User: The target is a bacterial MIP18 family-like domain-containing protein: MDLKDKVIERLKTVIDAETGMDVISMRLIKDLMITNESKVSFKFRPSSSVCPLVFPLAFKIQKAVKEIEEVKELKMVVTDHQMSEELNNLLRAD

The starting nanobody, numbered sequentially along its chain, is: QVQLVESGGGLVQAGGSLRLSCAASGFTYKYRIVYWYRQAPGKEREWVAAILISTGSTRYADSVKGRFTISRDNAKNTVYLQMNSLKPEDTAVYYCNVLAFDRDGPPAFYWGQGTQVTVSA

The two are predicted to dock like this:
């Protein structure tokens, strides 16, 4: 299983509490790319531009991907949310 | 122990103002976001405003932008919703909600009991 498949499988375990569906099935993960077999990048586009539940969901997404042993770097950007700048700042402060 | 107390609702004429308060204490989570929601009879609950406690950053629903202001007083563990230029359409029960979370583990929601705001024509 290559790294892209591992990332997708891990993200299928991340559930949006409002819908009960995983973030892959909801198509919240955009532009997923793997470089150098170790660098993961994607955009997280929440289903609602205003729902604050995006904060814990983004942290779950970040944690799930970072826990994959082969992942050495993660560039995750939250888009299309009223508070995306604040959330991106919190995600980078980790 | 988390405690969440809302106040400030009442009856006001259109064009008037009210200030709602949400006193929220006892949190051990690193991050907290305080929301105001409202629900009119026969309608779904809708989001009104939010504030991220750590930075003071605020966001508003389009229907209240320019009329409502959310703010905090960290010394009093209190969040305010200043409602100006009130319209009959703003009539609803207003709820304070606190989303509390850390980077790990499940988030928690805490809801207030609601405070009635009635705007007469």
């Amino acid at each position: 299983m290559d790294l892209k498949d591992k990332v997708i499988e891990r993200l299928k375990t991340v559930i949006d509490a409002e819908t009960g569906m995983d973030v892959i099935s909801m198509r919240l993960i955009k532009d997923l790319m793997i470089t150098n077999e170790s660098k993961v990048s994607f955009k997280f586009r929440p289903s609602s531009s205003v729902c604050p539940l995006v904060f814990p969901l983004a942290f779950k997404i970040q944690k799930a991907v970072k826990e994959i042993e082969e992942v050495k770097e993660l560039k995750m950007v939250v888009t299309d949310h009223q508070m995306s700048e604040e959330l991106n700042n919190l995600l980078r402060a980790d | 122990q988390v405690q969440l107390v809302e106040s400030g609702g009442g009856l006001v004429q259109a064009g008037g103002s009210l200030r709602l308060s949400c006193a929220a204490s006892g949190f051990t989570y690193k991050y907290r976001i305080v929301y105001w929601y409202r629900q009119a009879p026969g309608k779904e609950r809708e989001w009104v405003a939010a504030i991220l406690i750590s930075t003071g950053s605020t966001r508003y629903a389009d229907s209240v932008k320019g009329r409502f202001t959310i703010s905090r007083d960290n010394a009093k563990n209190t969040v305010y919703l200043q409602m100006n230029s009130l319209k009959p359409e703003d009539t609803a029960v207003y709820y304070c909600n606190v989303l509390a979370f850390d980077r790990d583990g499940p988030p928690a929601f805490y809801w207030g009991q609601g405070t009635q705001v009635t705007v007469s024509a």

Where does it sit?

Model: It covers a hydrophobic, largely helical patch around the target's Pro52, Phe55, Pro56 and Phe59, with Lys63, Glu86 and Asp94 nearby. Every structure and binding outcome here is computed, and none is measured.

User: The first round swaps the binder's Tyr35, in CDR1, which rests on the target's Pro52. True or false: Tyr35Asn weakens predicted binding.

Model: False; it improves, making this the running best. Asn35 only grazes Pro52, but the binder's Phe101 gains contact with the target's Pro56. The smaller residue may let CDR3 settle closer.

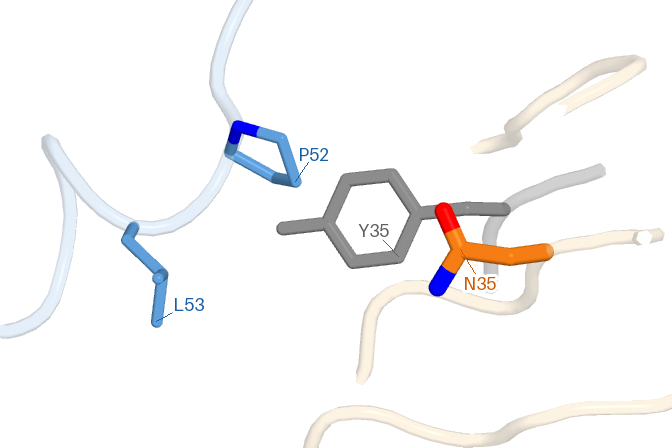
Tyr35Asn beside the target's Pro52 and Leu53, with the old side chain gray, the new one orange and target residues blue. The close-ups each come from a single predicted structure, whose polar contacts are dashed; the description keeps to bonds found in a majority of the models.

User: Tyr29 in CDR1 has no steady target contact. What's the predicted outcome of Tyr29Phe?

Model: No meaningful shift, so it is dropped. Phe29 makes no steady contact either, and the hydroxyl seems dispensable in this design.

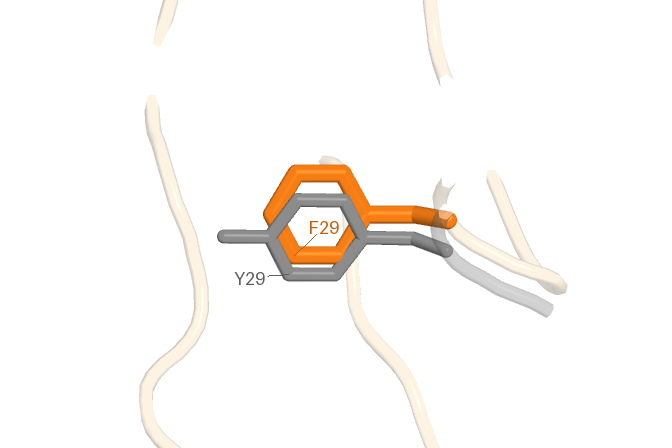
Tyr29Phe, with no target residue close enough to draw.

User: Tyr31 in CDR1 touches the target's Phe59 and Leu90, and Pro107 in CDR3 touches its Pro56. Is predicted binding worse or better with Tyr31His plus Pro107Ala?

Model: Worse, with no reliable placement on the target. Histidine may pack less well, or alanine may loosen the loop; the effects can't be separated.

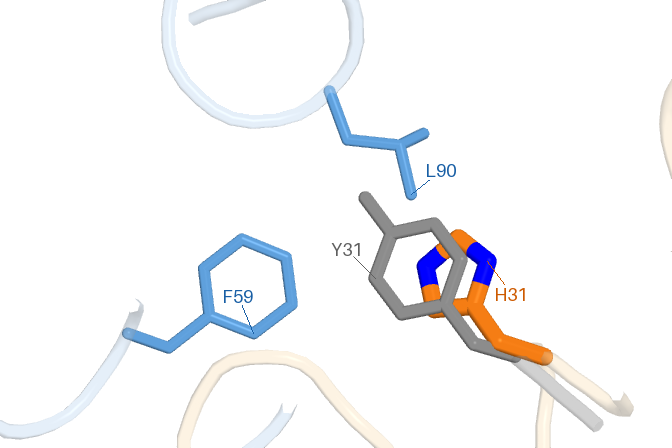
Tyr31His beside the target's Phe59 and Leu90.

User: Asn35 grazes the target's Pro52. True or false: Asn35Lys lowers predicted binding.

Model: True, greatly, and the pose becomes uncertain. A charge probably sits badly against this nonpolar patch.

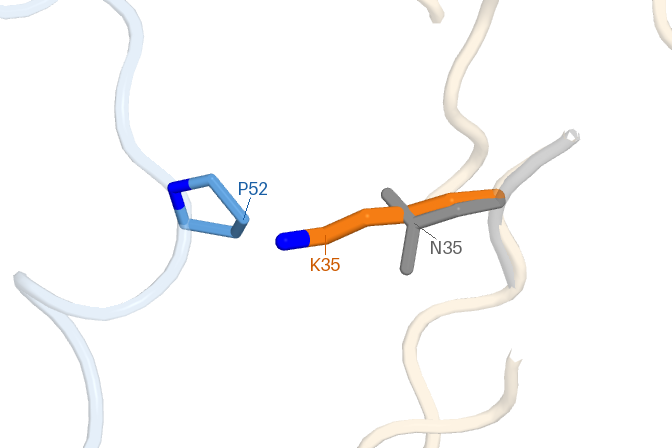
Asn35Lys laid onto the earlier pose, near the target's Pro52.

User: Thr55 in CDR2 brushes the target's Glu86. What's the predicted outcome of Thr55His?

Model: Little change, so threonine stays. His55 brushes the target's Leu90 instead, trading one marginal contact for another.

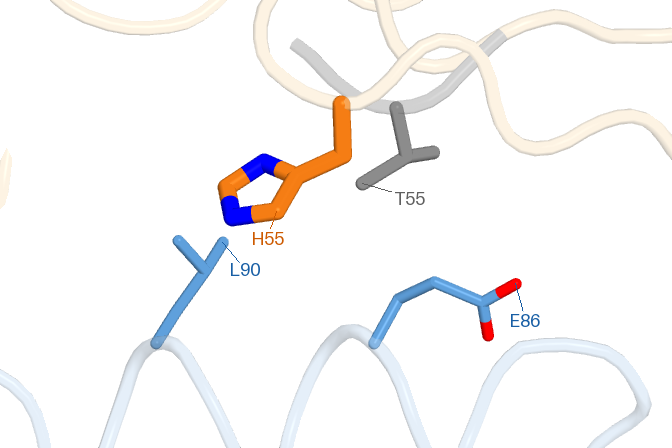
Thr55His near the target's Glu86 and Leu90.

User: From that same light contact, is predicted binding worse or better with Thr55Gln?

Model: Better, and it joins the running best. Gln55 lies against the target's Glu86 and hydrogen-bonds to its backbone. The long, flexible amide apparently reaches a partner that threonine and histidine miss.

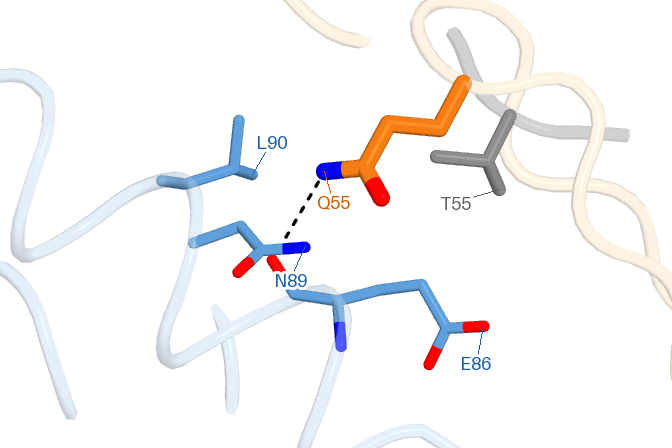
Thr55Gln near the target's Glu86, Asn89 and Leu90.

User: True or false: Asn35Tyr, replacing the faint contact with the target's Pro52, reduces predicted binding.

Model: True, so asparagine stays. Tyr35 packs against Pro52 again, but neighbouring contacts rearrange, and the binder's Ile33 and Gln55 lose packing on the target's Pro52 and Glu86, respectively. The ring may shift how this design seats.

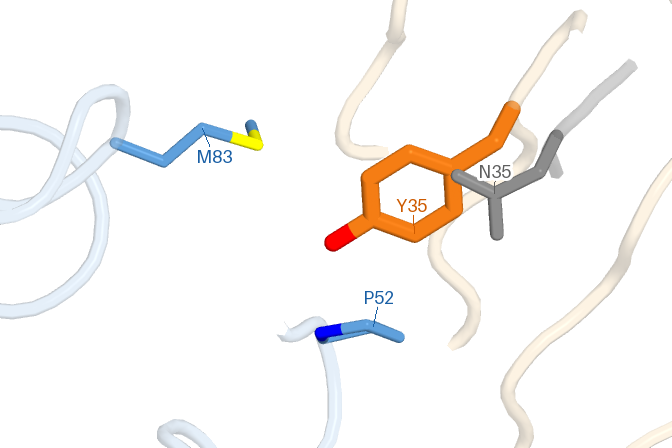
Asn35Tyr with the target's Pro52 and Met83.

User: Phe109 in CDR3 leans on the target's Leu53. What's the predicted outcome of Phe109Glu?

Model: No real difference, and it isn't kept. Glu109 has no steady contact, so the ring seems to contribute little in this design.

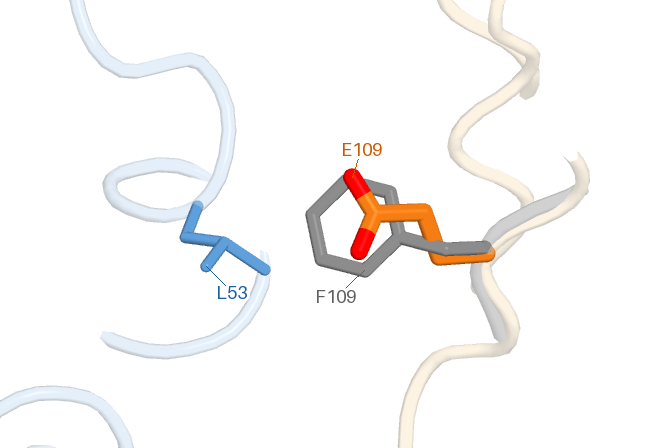
Phe109Glu near the target's Leu53.

User: Arg103 in CDR3 lies on the target's Phe59, hydrogen-bonds to its Leu90 backbone and forms a salt bridge with its Asp94. Is predicted binding worse or better with Arg103Asp?

Model: Far worse, with no dependable pose. Aspartate lacks arginine's reach and would probably repel Asp94.

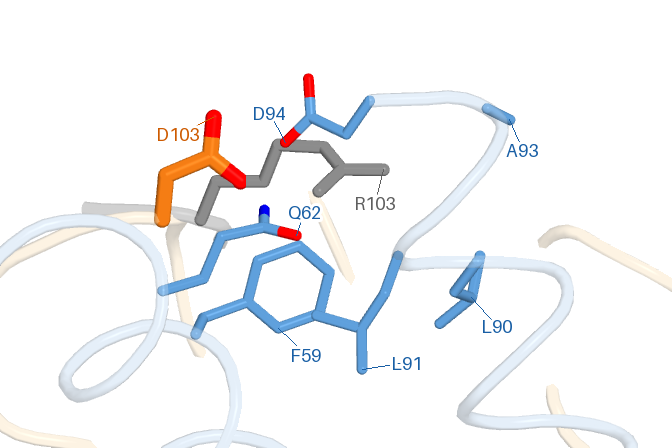
Arg103Asp among the target's Phe59, Gln62, Leu90 and Asp94.

User: Phe101 in CDR3 covers the target's Phe55, Pro56 and Phe59. True or false: Phe101Ile with Arg103Gln, replacing that same arginine, reduces predicted binding.

Model: True, sharply, and no convincing complex emerges. An aromatic ring and a positive charge disappear together, so either could be responsible.

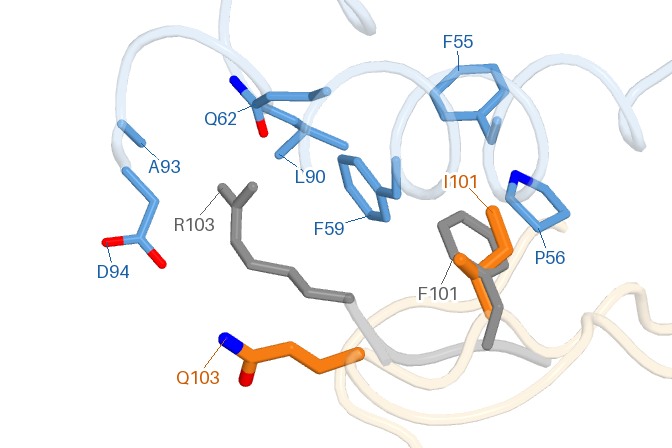
Phe101Ile and Arg103Gln laid onto the earlier pose, near the target's Phe55, Phe59 and Asp94.

User: Ser57 in CDR2 hydrogen-bonds to the target's Glu86, and Phe109 touches its Leu53. What's the predicted outcome of Ser57Tyr plus Phe109Met?

Model: About even, so neither is kept. Tyr57 and Met109 touch the same partners, but the binder's positions 55 and 57 lose their hydrogen bonds to Glu86. A new salt bridge from its Arg59 to the target's Glu85 may help compensate.

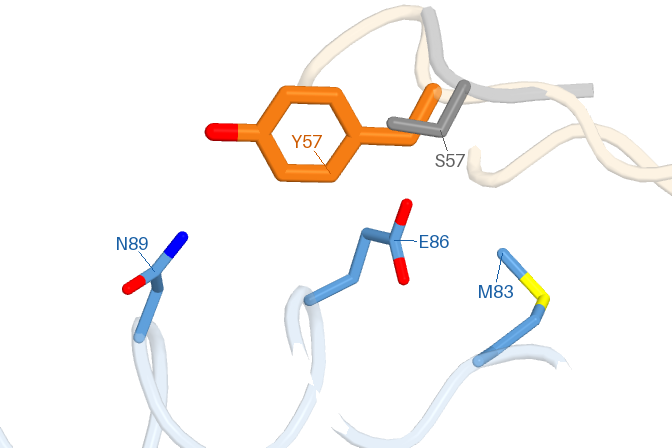
Ser57Tyr near the target's Met83, Glu86 and Asn89.

User: Leu99 in CDR3 touches the target's Pro52 and Leu53, while Asn35 skims Pro52. Is predicted binding worse or better with Asn35Tyr plus Leu99Phe?

Model: Better, and both enter the running best. Tyr35 packs on Pro52, Phe99 extends leucine's contacts to the target's Pro56, and Gln55 gains a hydrogen bond to the target's Asn89. Asn35Tyr alone lowers the prediction, so Phe99 makes the difference, probably by covering more hydrophobic surface.

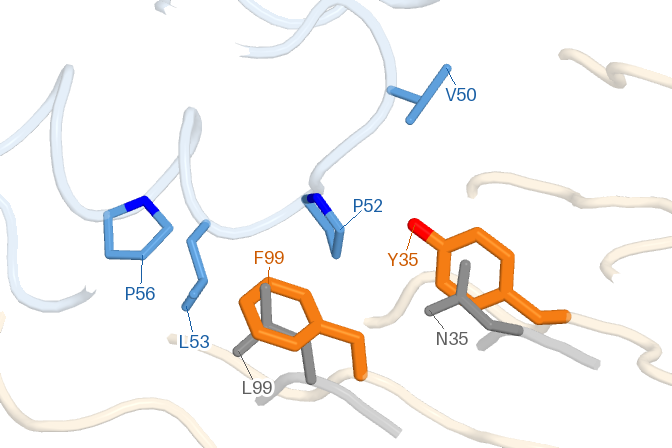
Leu99Phe and Asn35Tyr around the target's Val50, Pro52, Leu53 and Pro56.

User: Tyr29 still has no steady contact. True or false: Tyr29Phe now weakens predicted binding.

Model: True, and by a lot. Phe29 stays clear of the target, yet Gln55 loses its hold on the target's Glu86 and Asn89. The effect looks indirect, and the contacts don't explain why the hydroxyl matters now.

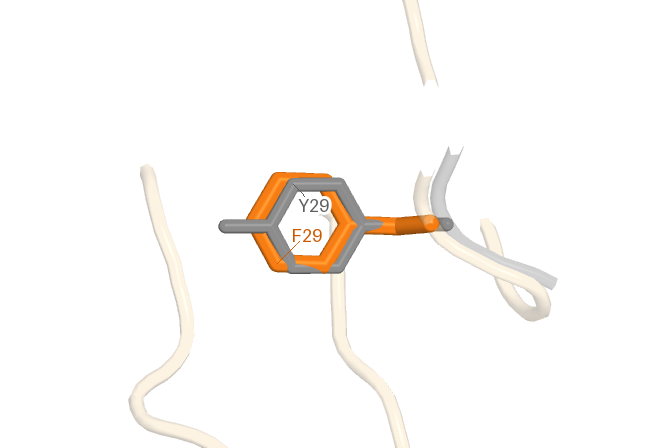
Tyr29Phe, with no target residue within drawing range.

User: Phe109 now rests on the target's Pro52. What's the predicted outcome of Phe109Glu here?

Model: A large reduction. Glu109 finds no steady partner, and the binder's Ser57 and Arg103 lose hydrogen bonds to the target's Glu86 and Leu90. With Tyr35 and Phe99 present, this ring may help seat the whole binder.

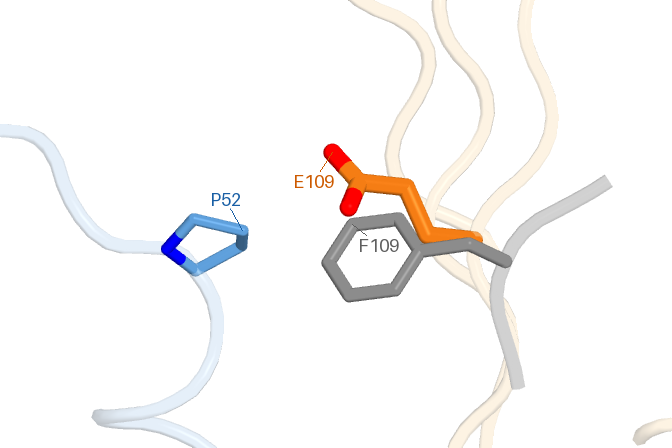
Phe109Glu near the target's Pro52.

User: Ile33 in CDR1 touches the target's Phe55 and Met83. Is predicted binding worse or better with Ile33Phe?

Model: Worse. Phe33 keeps both contacts and adds the target's Pro52, but Phe109 loses its own contact there. The extra bulk probably crowds an occupied patch.

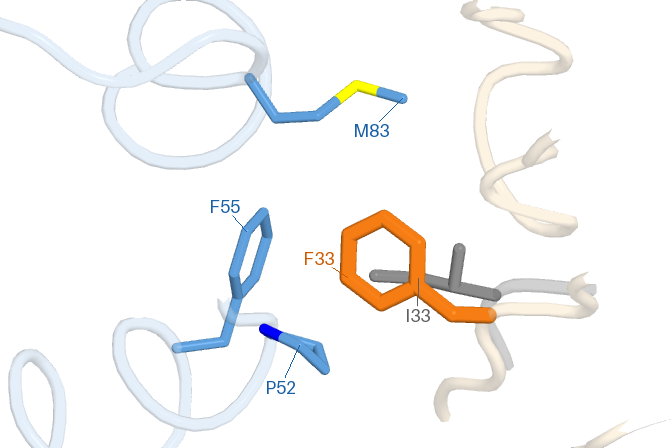
Ile33Phe with the target's Pro52, Phe55 and Met83.

User: Phe101 sits against the target's Phe55 and Phe59. True or false: Phe101His weakens predicted binding.

Model: True, severely, leaving the pose unresolved. A smaller, polar ring probably suits those phenylalanines poorly.

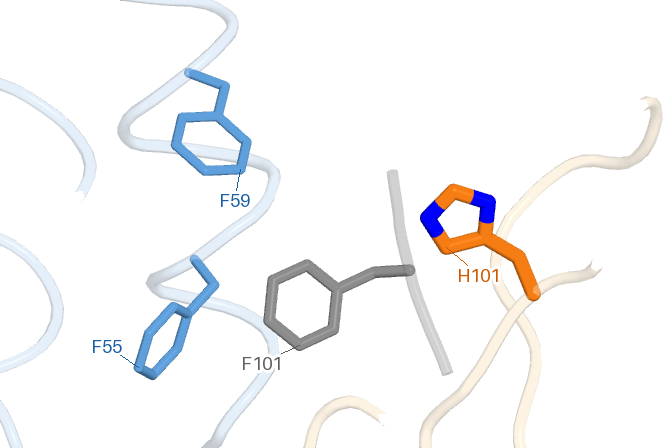
Phe101His laid onto the earlier pose, beside the target's Phe55 and Phe59.

User: Gln55 hydrogen-bonds to the target's Asn89 and Glu86 backbone. What's the predicted outcome of Gln55Gly?

Model: A reduction. Gly55 has no steady contact, which supports the idea that the amide's bonds matter.

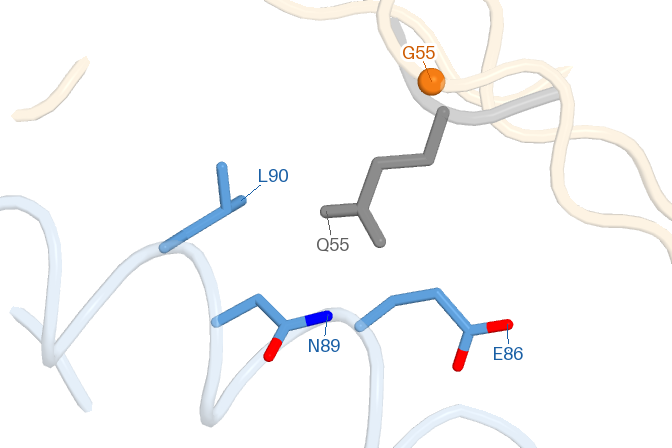
Gln55Gly near the target's Glu86, Asn89 and Leu90.

User: Back at Phe109, on the target's Pro52, is predicted binding worse or better with Phe109Tyr?

Model: Better, giving a new running best. Tyr109 keeps the ring against Pro52, and the contacts don't reveal what its hydroxyl adds.

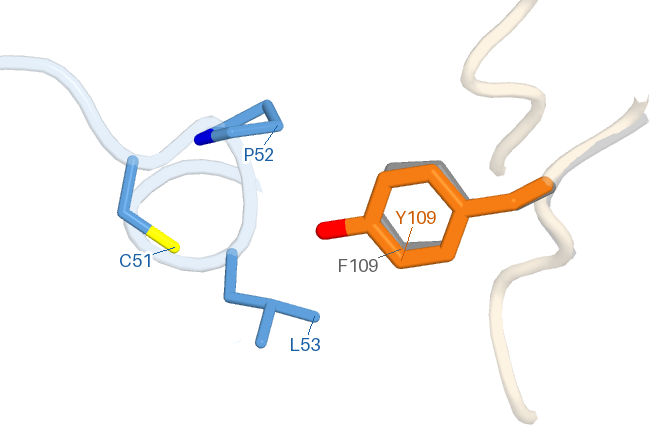
Phe109Tyr near the target's Cys51, Pro52 and Leu53.

User: True or false: Phe101Thr, replacing the ring on the target's Phe55 and Phe59, lowers predicted binding.

Model: True, steeply, with no trustworthy pose. Threonine is likely too small and polar to cover them.

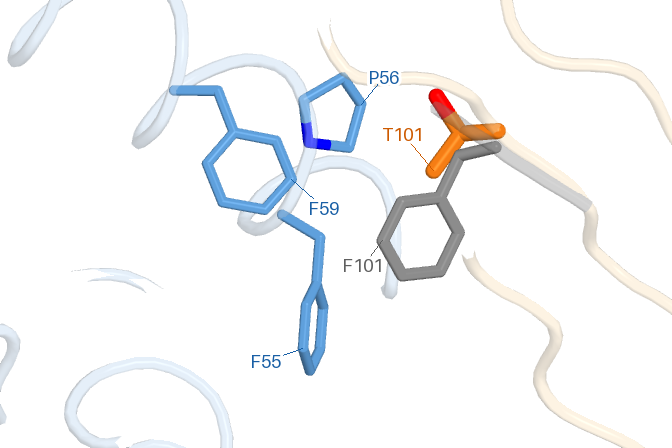
Phe101Thr laid onto the earlier pose, near the target's Phe55, Pro56 and Phe59.

User: Which design is best overall?

Model: The one carrying Thr55Gln, Leu99Phe and Phe109Tyr, with position 35 back at tyrosine. It has a confident pose and is predicted to bind far better than the start: QVQLVESGGGLVQAGGSLRLSCAASGFTYKYRIVYWYRQAPGKEREWVAAILISQGSTRYADSVKGRFTISRDNAKNTVYLQMNSLKPEDTAVYYCNVFAFDRDGPPAYYWGQGTQVTVSA

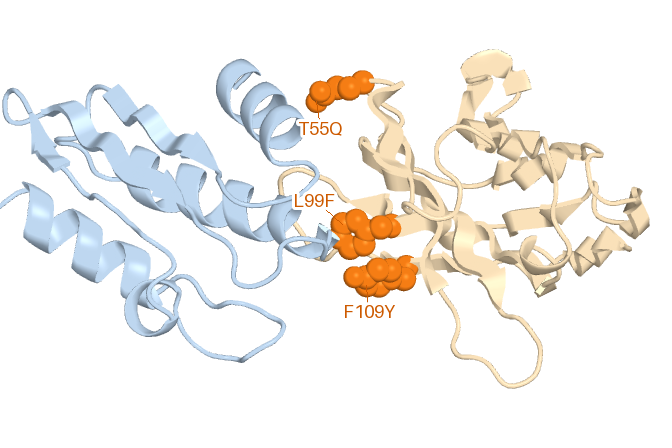
The final complex, target pale blue and binder pale orange, with side chains that differ from the start as orange spheres.

User: What does this target want from a binder?

Model: The predictions favor aromatic cover for its hydrophobic patch: the binder's Phe101 on the target's Phe55 and Phe59, Phe99 across Pro52, Leu53 and Pro56, and Tyr109 on Pro52. The binder's Tyr35 fits alongside Phe99, while asparagine does better there with Leu99.

Around the edge they favor long polar side chains: the binder's Gln55 reaching the target's Glu86 and Asn89, and Arg103 near its Leu90 and Asp94. The binder's Arg59 and Asp104 form salt bridges with the target's Glu86 and Lys63, though no swap tests them.

In the binder, they disfavor smaller polar residues at 101, lysine at 35, aspartate at 103 and extra bulk at 33. Tyr29Phe and Phe109Glu look harmless early but costly later, so a tolerated swap needs rechecking once the design changes.